# Fitting a nanobody to a Holliday junction resolvase

How can a binder grip a surface where greasy side chains lie among bare backbone and charged groups? It has to cover the nonpolar parts closely without taking water away from polar atoms that then find no partner. Here that surface belongs to a Holliday junction resolvase from Clostridia, and the binder is a 122-residue nanobody. The structures and binding effects described below may be plausible, but all are predictions and none has been measured.

Target sequence: MNSREKGKRGEIEAAHILQQYGFDARRGQQYCGANGDADVIGTPGLHFEIKRNEHLNIEAAMKQSVHDAREGETPVVMHRKNRSEWMVTLRLDDFMKLIGKKE

Starting nanobody: QVQLQESGGGLVQAGGSLRLSCAASGSGFSFVLMGWYRQAPGKEREFVATILLDGAAAYADSVKGRFTISRDNAKNTVYLQMNSLKPEDTAVYYCAVLPFDLRGFKFTKLYWGQGTQVTVSS

Predicted starting complex, target first:
Amino acid sequence: MNSREKGKRGEIEAAHILQQYGFDARRGQQYCGANGDADVIGTPGLHFEIKRNEHLNIEAAMKQSVHDAREGETPVVMHRKNRSEWMVTLRLDDFMKLIGKKE
Amino acid sequence: QVQLQESGGGLVQAGGSLRLSCAASGSGFSFVLMGWYRQAPGKEREFVATILLDGAAAYADSVKGRFTISRDNAKNTVYLQMNSLKPEDTAVYYCAVLPFDLRGFKFTKLYWGQGTQVTVSS
Repeated sequence: MNSREKGKRGEIEAAHILQQYGFDARRGQQYCGANGDADVIGTPGLHFEIKRNEHLNIEAAMKQSVHDAREGETPVVMHRKNRSEWMVTLRLDDFMKLIGKKE
Repeated sequence: QVQLQESGGGLVQAGGSLRLSCAASGSGFSFVLMGWYRQAPGKEREFVATILLDGAAAYADSVKGRFTISRDNAKNTVYLQMNSLKPEDTAVYYCAVLPFDLRGFKFTKLYWGQGTQVTVSS
């Protein structure tokens, strides 16, 4: 499976996982975000940058998520390697706001 | 454990207003996401509105401008102010919450209320 197709399947998988947490999450069908891949939509207040690859540069992915997040959205990278759990990475201050430990 | 108490449903004429409430309780949780979904007879449950702990809110297109979601974090209570109601808003409205377990330091799962009927007559 090529990297573009793996990325698309990764976004579908991520959307299904987020649905289990109560989001009306789905893969965007229209023009993808600025970086070419379709975004996951239906996650109000959160921007998820989905990365399904084996060699993730987390700093670059976080910068991309910050750049692509809309006003008021918390930028998140949601990522997975083969044979691994889905993980999320976000900035510490943002995480603490989401769980109610920072105003 | 997590418990939800919904209120505010009922019968109203088109153009009227209702306010739904849902209080979440449970020691050791932070309710990161709270919101409302609805299900009309014969249709799939659909998203209405959600609000995060920091106040970030989103709405389905069909209710934007008419419905306002808000929350009182001291009471762990979410509200849905429904204005300019239409017959197509008739549905069972379900409160939904996503607790973060502060003791286990992990997200749990979505919890659903029992639902409250909203009926809008013409």

Residues are numbered sequentially along each chain, without an antibody numbering scheme. Each step mutates the working design, the best one so far, and is compared with it.

## The hydrophobic patch and its edge

What does L33F do in CDR1, where the binder's Leu33 rests against the target's Phe23? Predicted binding is reduced, and the variant has no reliable docked position. Two aromatic rings can pack well together, but the larger, more rigid phenylalanine probably does not fit the space that leucine fills.

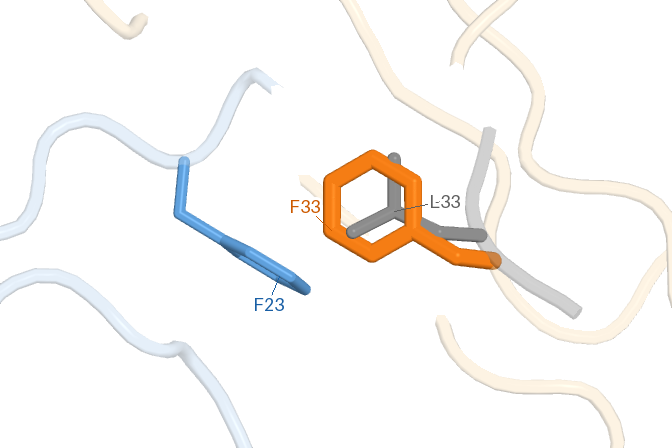
L33F beside the target's Phe23, with the old side chain in gray, the new one in orange and target residues in blue. Throughout, dashed lines are the polar contacts of just the one model drawn; only those that persist from model to model count as bonds in the text.

How does the pair A58W/F100V fare? The binder's Ala58, in CDR2, lies against the target's Pro44, while its Phe100, in CDR3, covers the target's Ile99. The double mutant is predicted to bind more weakly, and its placement on the target is uncertain. Tryptophan might crowd the proline or valine might leave a gap, but this step cannot separate the two.

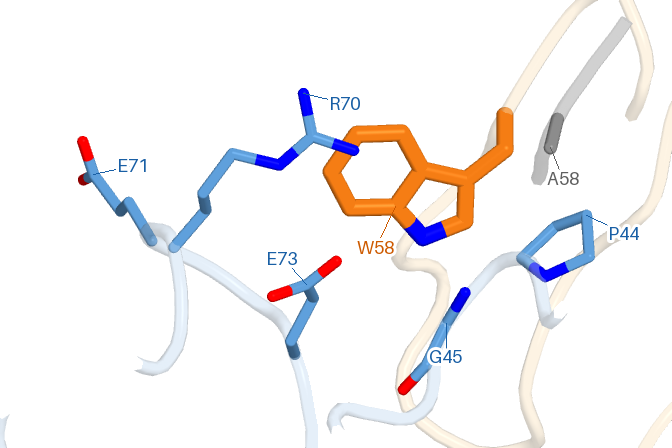
The A58W mutation with the target's Pro44, Gly45, Arg70, Glu71 and Glu73.

What about F100V alone, which replaces the binder's ring on the target's Ile99? This too is inferior by the score, with no dependable model of the complex. Valine is hydrophobic but short, and probably cannot reach across the target's helix as phenylalanine does. Since this mutation is harmful by itself, the previous step says little about tryptophan at binder position 58.

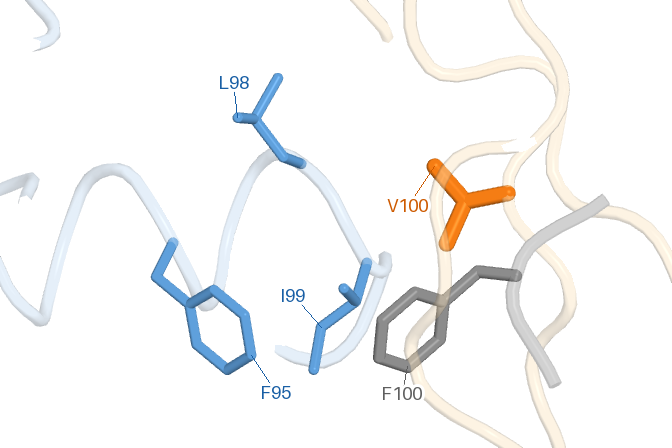
F100V next to the target's Phe95, Leu98 and Ile99.

What happens with A56Q, at a CDR2 alanine that only grazes the target's Gly45 and Gly72? The variant is expected to be a weaker binder, and it does not settle into a clear position. Glutamine may be too long for this spot, or its amide may lose water without gaining a hydrogen bond.

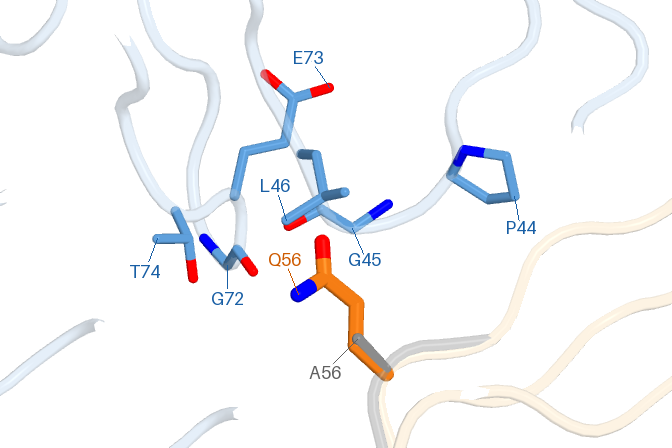
A56Q, laid onto the earlier design's pose, with the target's Pro44, Gly45, Leu46, Gly72, Glu73 and Thr74.

## Along the target's helices

How does L110F affect the end of CDR3, where the binder's Leu110 sits on the target's Tyr21 and Gly22? Predicted binding is reduced, and the new contacts cannot be read with confidence. Glycine leaves the target's backbone exposed, so the fit here likely depends on the exact shape of the side chain that lies against it.

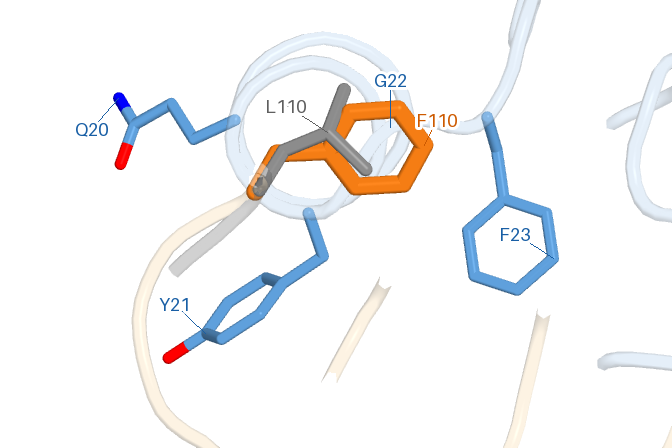
L110F, superimposed on the earlier design's pose, with the target's Gln20, Tyr21, Gly22 and Phe23.

What comes of S30I/V32I in CDR1? The binder's Ser30 makes a hydrogen bond to the backbone of the target's Ile99, and its Val32 brushes the target's Leu98 and Ile99. The pair is predicted to bind more weakly and yields no trustworthy pose. Losing the serine hydroxyl is a plausible cause, although extra bulk at binder position 32 could also contribute.

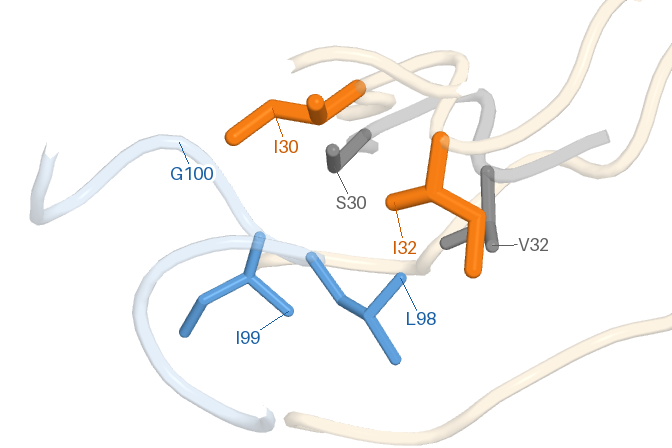
S30I/V32I near the target's Leu98, Ile99 and Gly100.

What if L98F/F100S moves an aromatic ring from one CDR3 position to another? The binder's Leu98 leans on the target's Tyr21, and its Phe100 on the target's Ile99. The result is inferior by the score, and how it would dock is unclear. Serine, like valine before it, probably covers too little of the target's Ile99. The effect of the new phenylalanine cannot be judged separately.

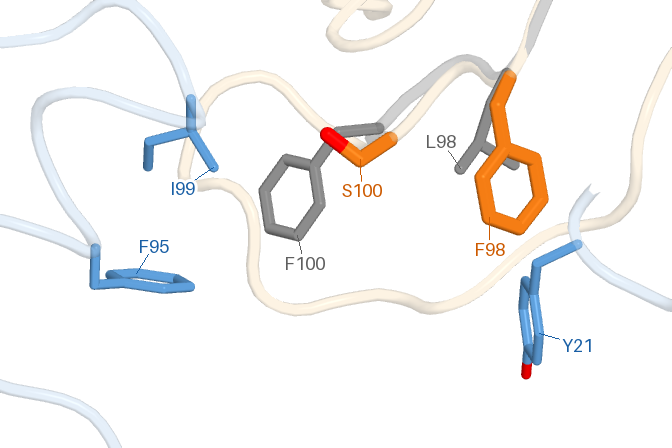
L98F/F100S, placed on the earlier design's pose, with the target's Tyr21, Phe95 and Ile99.

And S30V alone, at the binder serine that hydrogen-bonds to the backbone of the target's Ile99? A weaker binder is expected, again without a convincing pose. The target's Ile99 ends a helix, where backbone carbonyls often lack partners. Neither valine nor isoleucine has a hydroxyl to offer, which would account for both results at this position. The starting nanobody remains the working design.

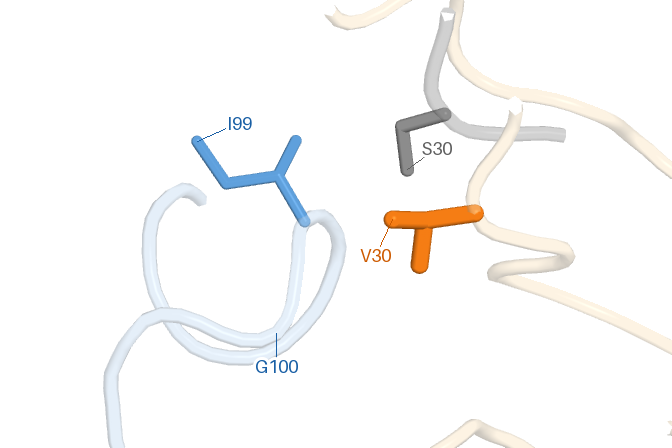
S30V beside the target's Ile99 and Gly100.

## The CDR3 loop

What does G104L do at a CDR3 glycine that has no lasting contact with the target? Predicted binding is greatly improved, and the variant becomes the working design. The leucine makes no lasting contact either, so the interface does not explain the gain. Glycine allows many backbone conformations, and replacing it may steady the loop that carries the binder's Phe100 and Phe105.

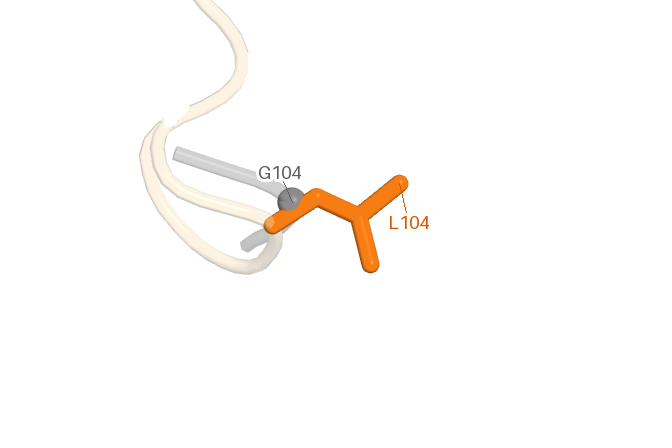
G104L, with no target residue close enough to be drawn.

How does R103S/K109D fare, when neither of these positively charged binder residues touches the target consistently? The variant is predicted to bind more tightly, and both mutations are carried forward with G104L. The serine and aspartate also lack consistent contacts. The loop becomes more negative, which might alter its conformation or its long-range interaction with the target, but neither mutation can be credited alone.

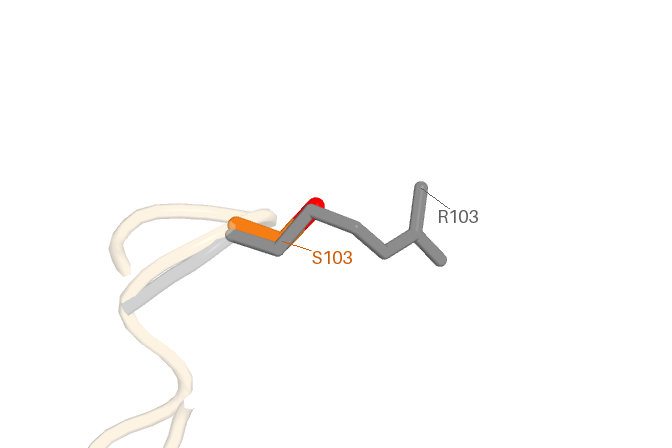
The R103S mutation, with no target residue near enough to show.

What follows from L110I, which swaps the binder's leucine on the target's Gly22 for its isomer? Predicted binding is sharply reduced. Isoleucine only skims the target's Gln20, Tyr21 and Gly22, and a contact gained elsewhere, between the binder's Leu52 and the target's Gly45, does not compensate. Branching next to the backbone probably puts the bulk in a less useful place. Together with the phenylalanine result, this suggests that the position needs leucine's shape as well as its hydrophobicity.

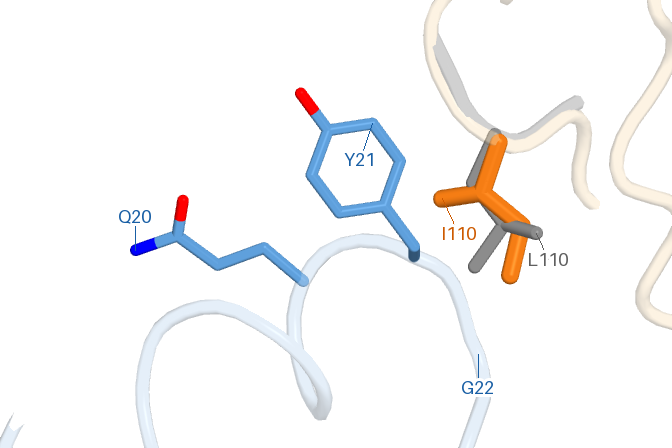
L110I with the target's Gln20, Tyr21 and Gly22.

## The CDR2 face

What is the effect of L52S, where the binder's Leu52 nestles against the target's Phe23 and Leu46? The variant is expected to be a much weaker binder, and no reliable complex emerges. A small polar serine likely leaves those nonpolar side chains uncovered.

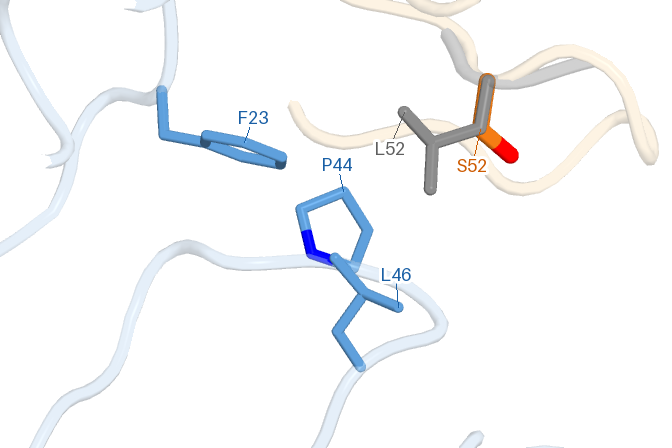
L52S, overlaid on the earlier design's pose, with the target's Phe23, Pro44 and Leu46.

What does A58D bring to the binder position that rests on the target's Pro44? It is superior by the score and joins the working design. Aspartate keeps the proline contact but also comes close to the target's Asp24, a pairing of like charges that would normally be unfavorable. The target's Arg26 is in the neighborhood and might offset this, although no salt bridge is seen. The contacts leave the gain unexplained.

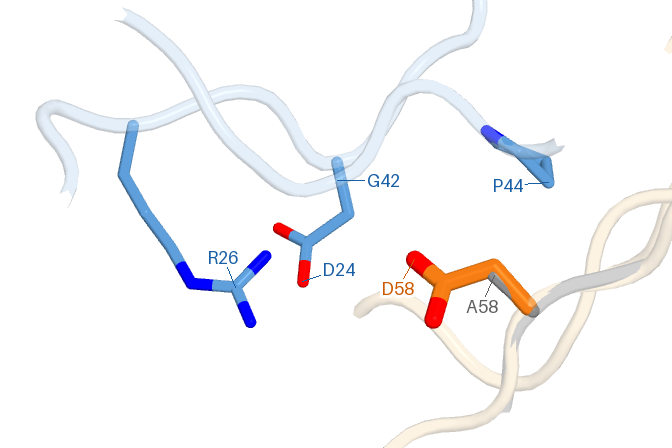
A58D with the target's Asp24, Arg26, Gly42 and Pro44.

## Around the target's Ile99 and Pro44

How does F105Y change a binder ring in CDR3 that lies across the target's Phe95 and Ile99? The variant is predicted to bind far more weakly. Tyrosine keeps no stable contact with the target, although it differs only by a hydroxyl. Burying that group against nonpolar side chains is costly, which may be why the ring loses its place.

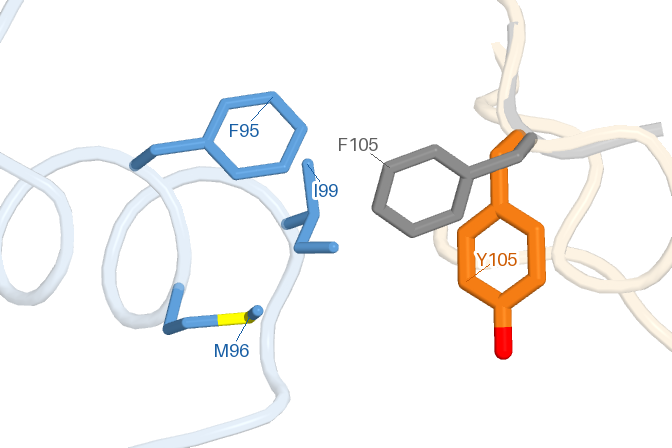
F105Y near the target's Phe95, Met96 and Ile99.

What happens with T50Y, at a CDR2 threonine in only faint contact with the target's Gly22 and Pro44? This variant is far inferior by the score, and its docking is uncertain. A light contact need not mean spare room, and the tyrosine ring probably crowds the target's loops.

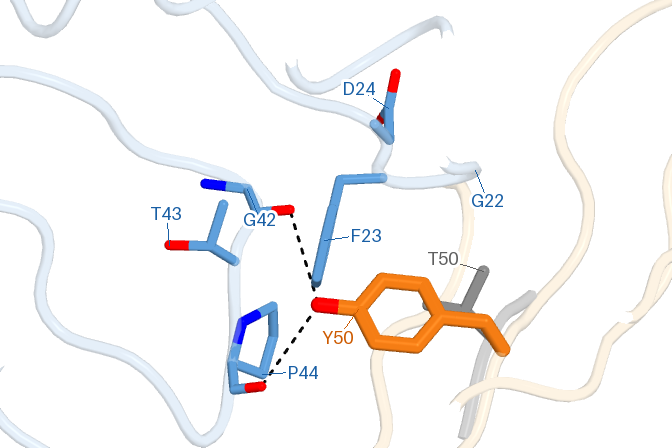
T50Y with the target's Gly22, Phe23, Asp24, Gly42, Thr43 and Pro44.

What about L102M, where the binder's Leu102 in CDR3 lies against the target's Lys101? Predicted binding is essentially unchanged, so the working design keeps leucine. Methionine retains the lysine contact and also reaches the target's Ile99. This edge position seems to accept either hydrophobic side chain, and the added contact brings no clear benefit.

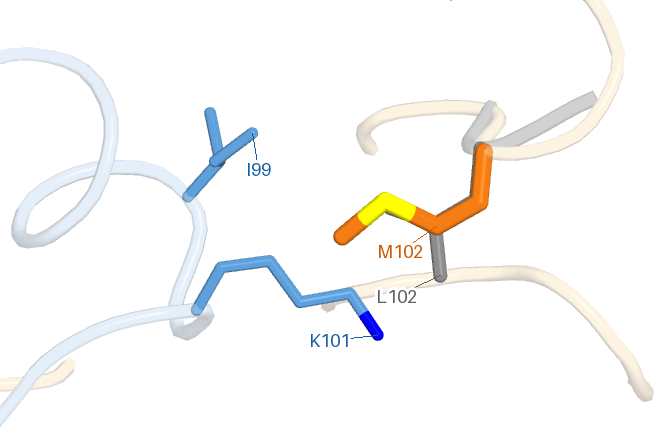
L102M beside the target's Ile99 and Lys101.

## What the target asks of a binder

The best design overall carries A58D/R103S/G104L/K109D. It has a confidently modelled interface and is predicted to bind much more tightly than the starting nanobody.

Final nanobody: QVQLQESGGGLVQAGGSLRLSCAASGSGFSFVLMGWYRQAPGKEREFVATILLDGAADYADSVKGRFTISRDNAKNTVYLQMNSLKPEDTAVYYCAVLPFDLSLFKFTDLYWGQGTQVTVSS

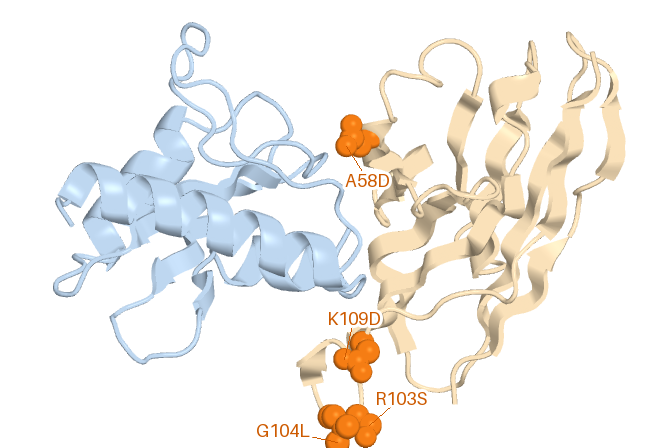
The whole final complex, with the target in pale blue, the binder in pale orange and the side chains that differ from the start as orange spheres.

The predictions favor closely fitted hydrophobic side chains at the center of the site. The binder's Phe100 and Phe105 cover the target's Phe95 and Ile99, helped by the binder's Leu53. Leucines at binder positions 33 and 52 meet the target's Phe23, the latter also reaching Leu46, and those at 98 and 110 meet the target's Tyr21. Hydrogen bonds run from the binder's Ser30 and Tyr37 to the backbone of the target's Ile99 and Gly22, respectively, though of these two only the serine is tested by mutation.

Around that center, the predictions favor aspartate at binder position 58 and a CDR3 with Leu104 and the Ser103/Asp109 pair, for reasons that direct contacts do not reveal. They argue against enlarging binder positions 33, 50 or 56, shrinking 52 or 100, reshaping the leucine at 110, removing the hydroxyl at 30 or adding one at 105.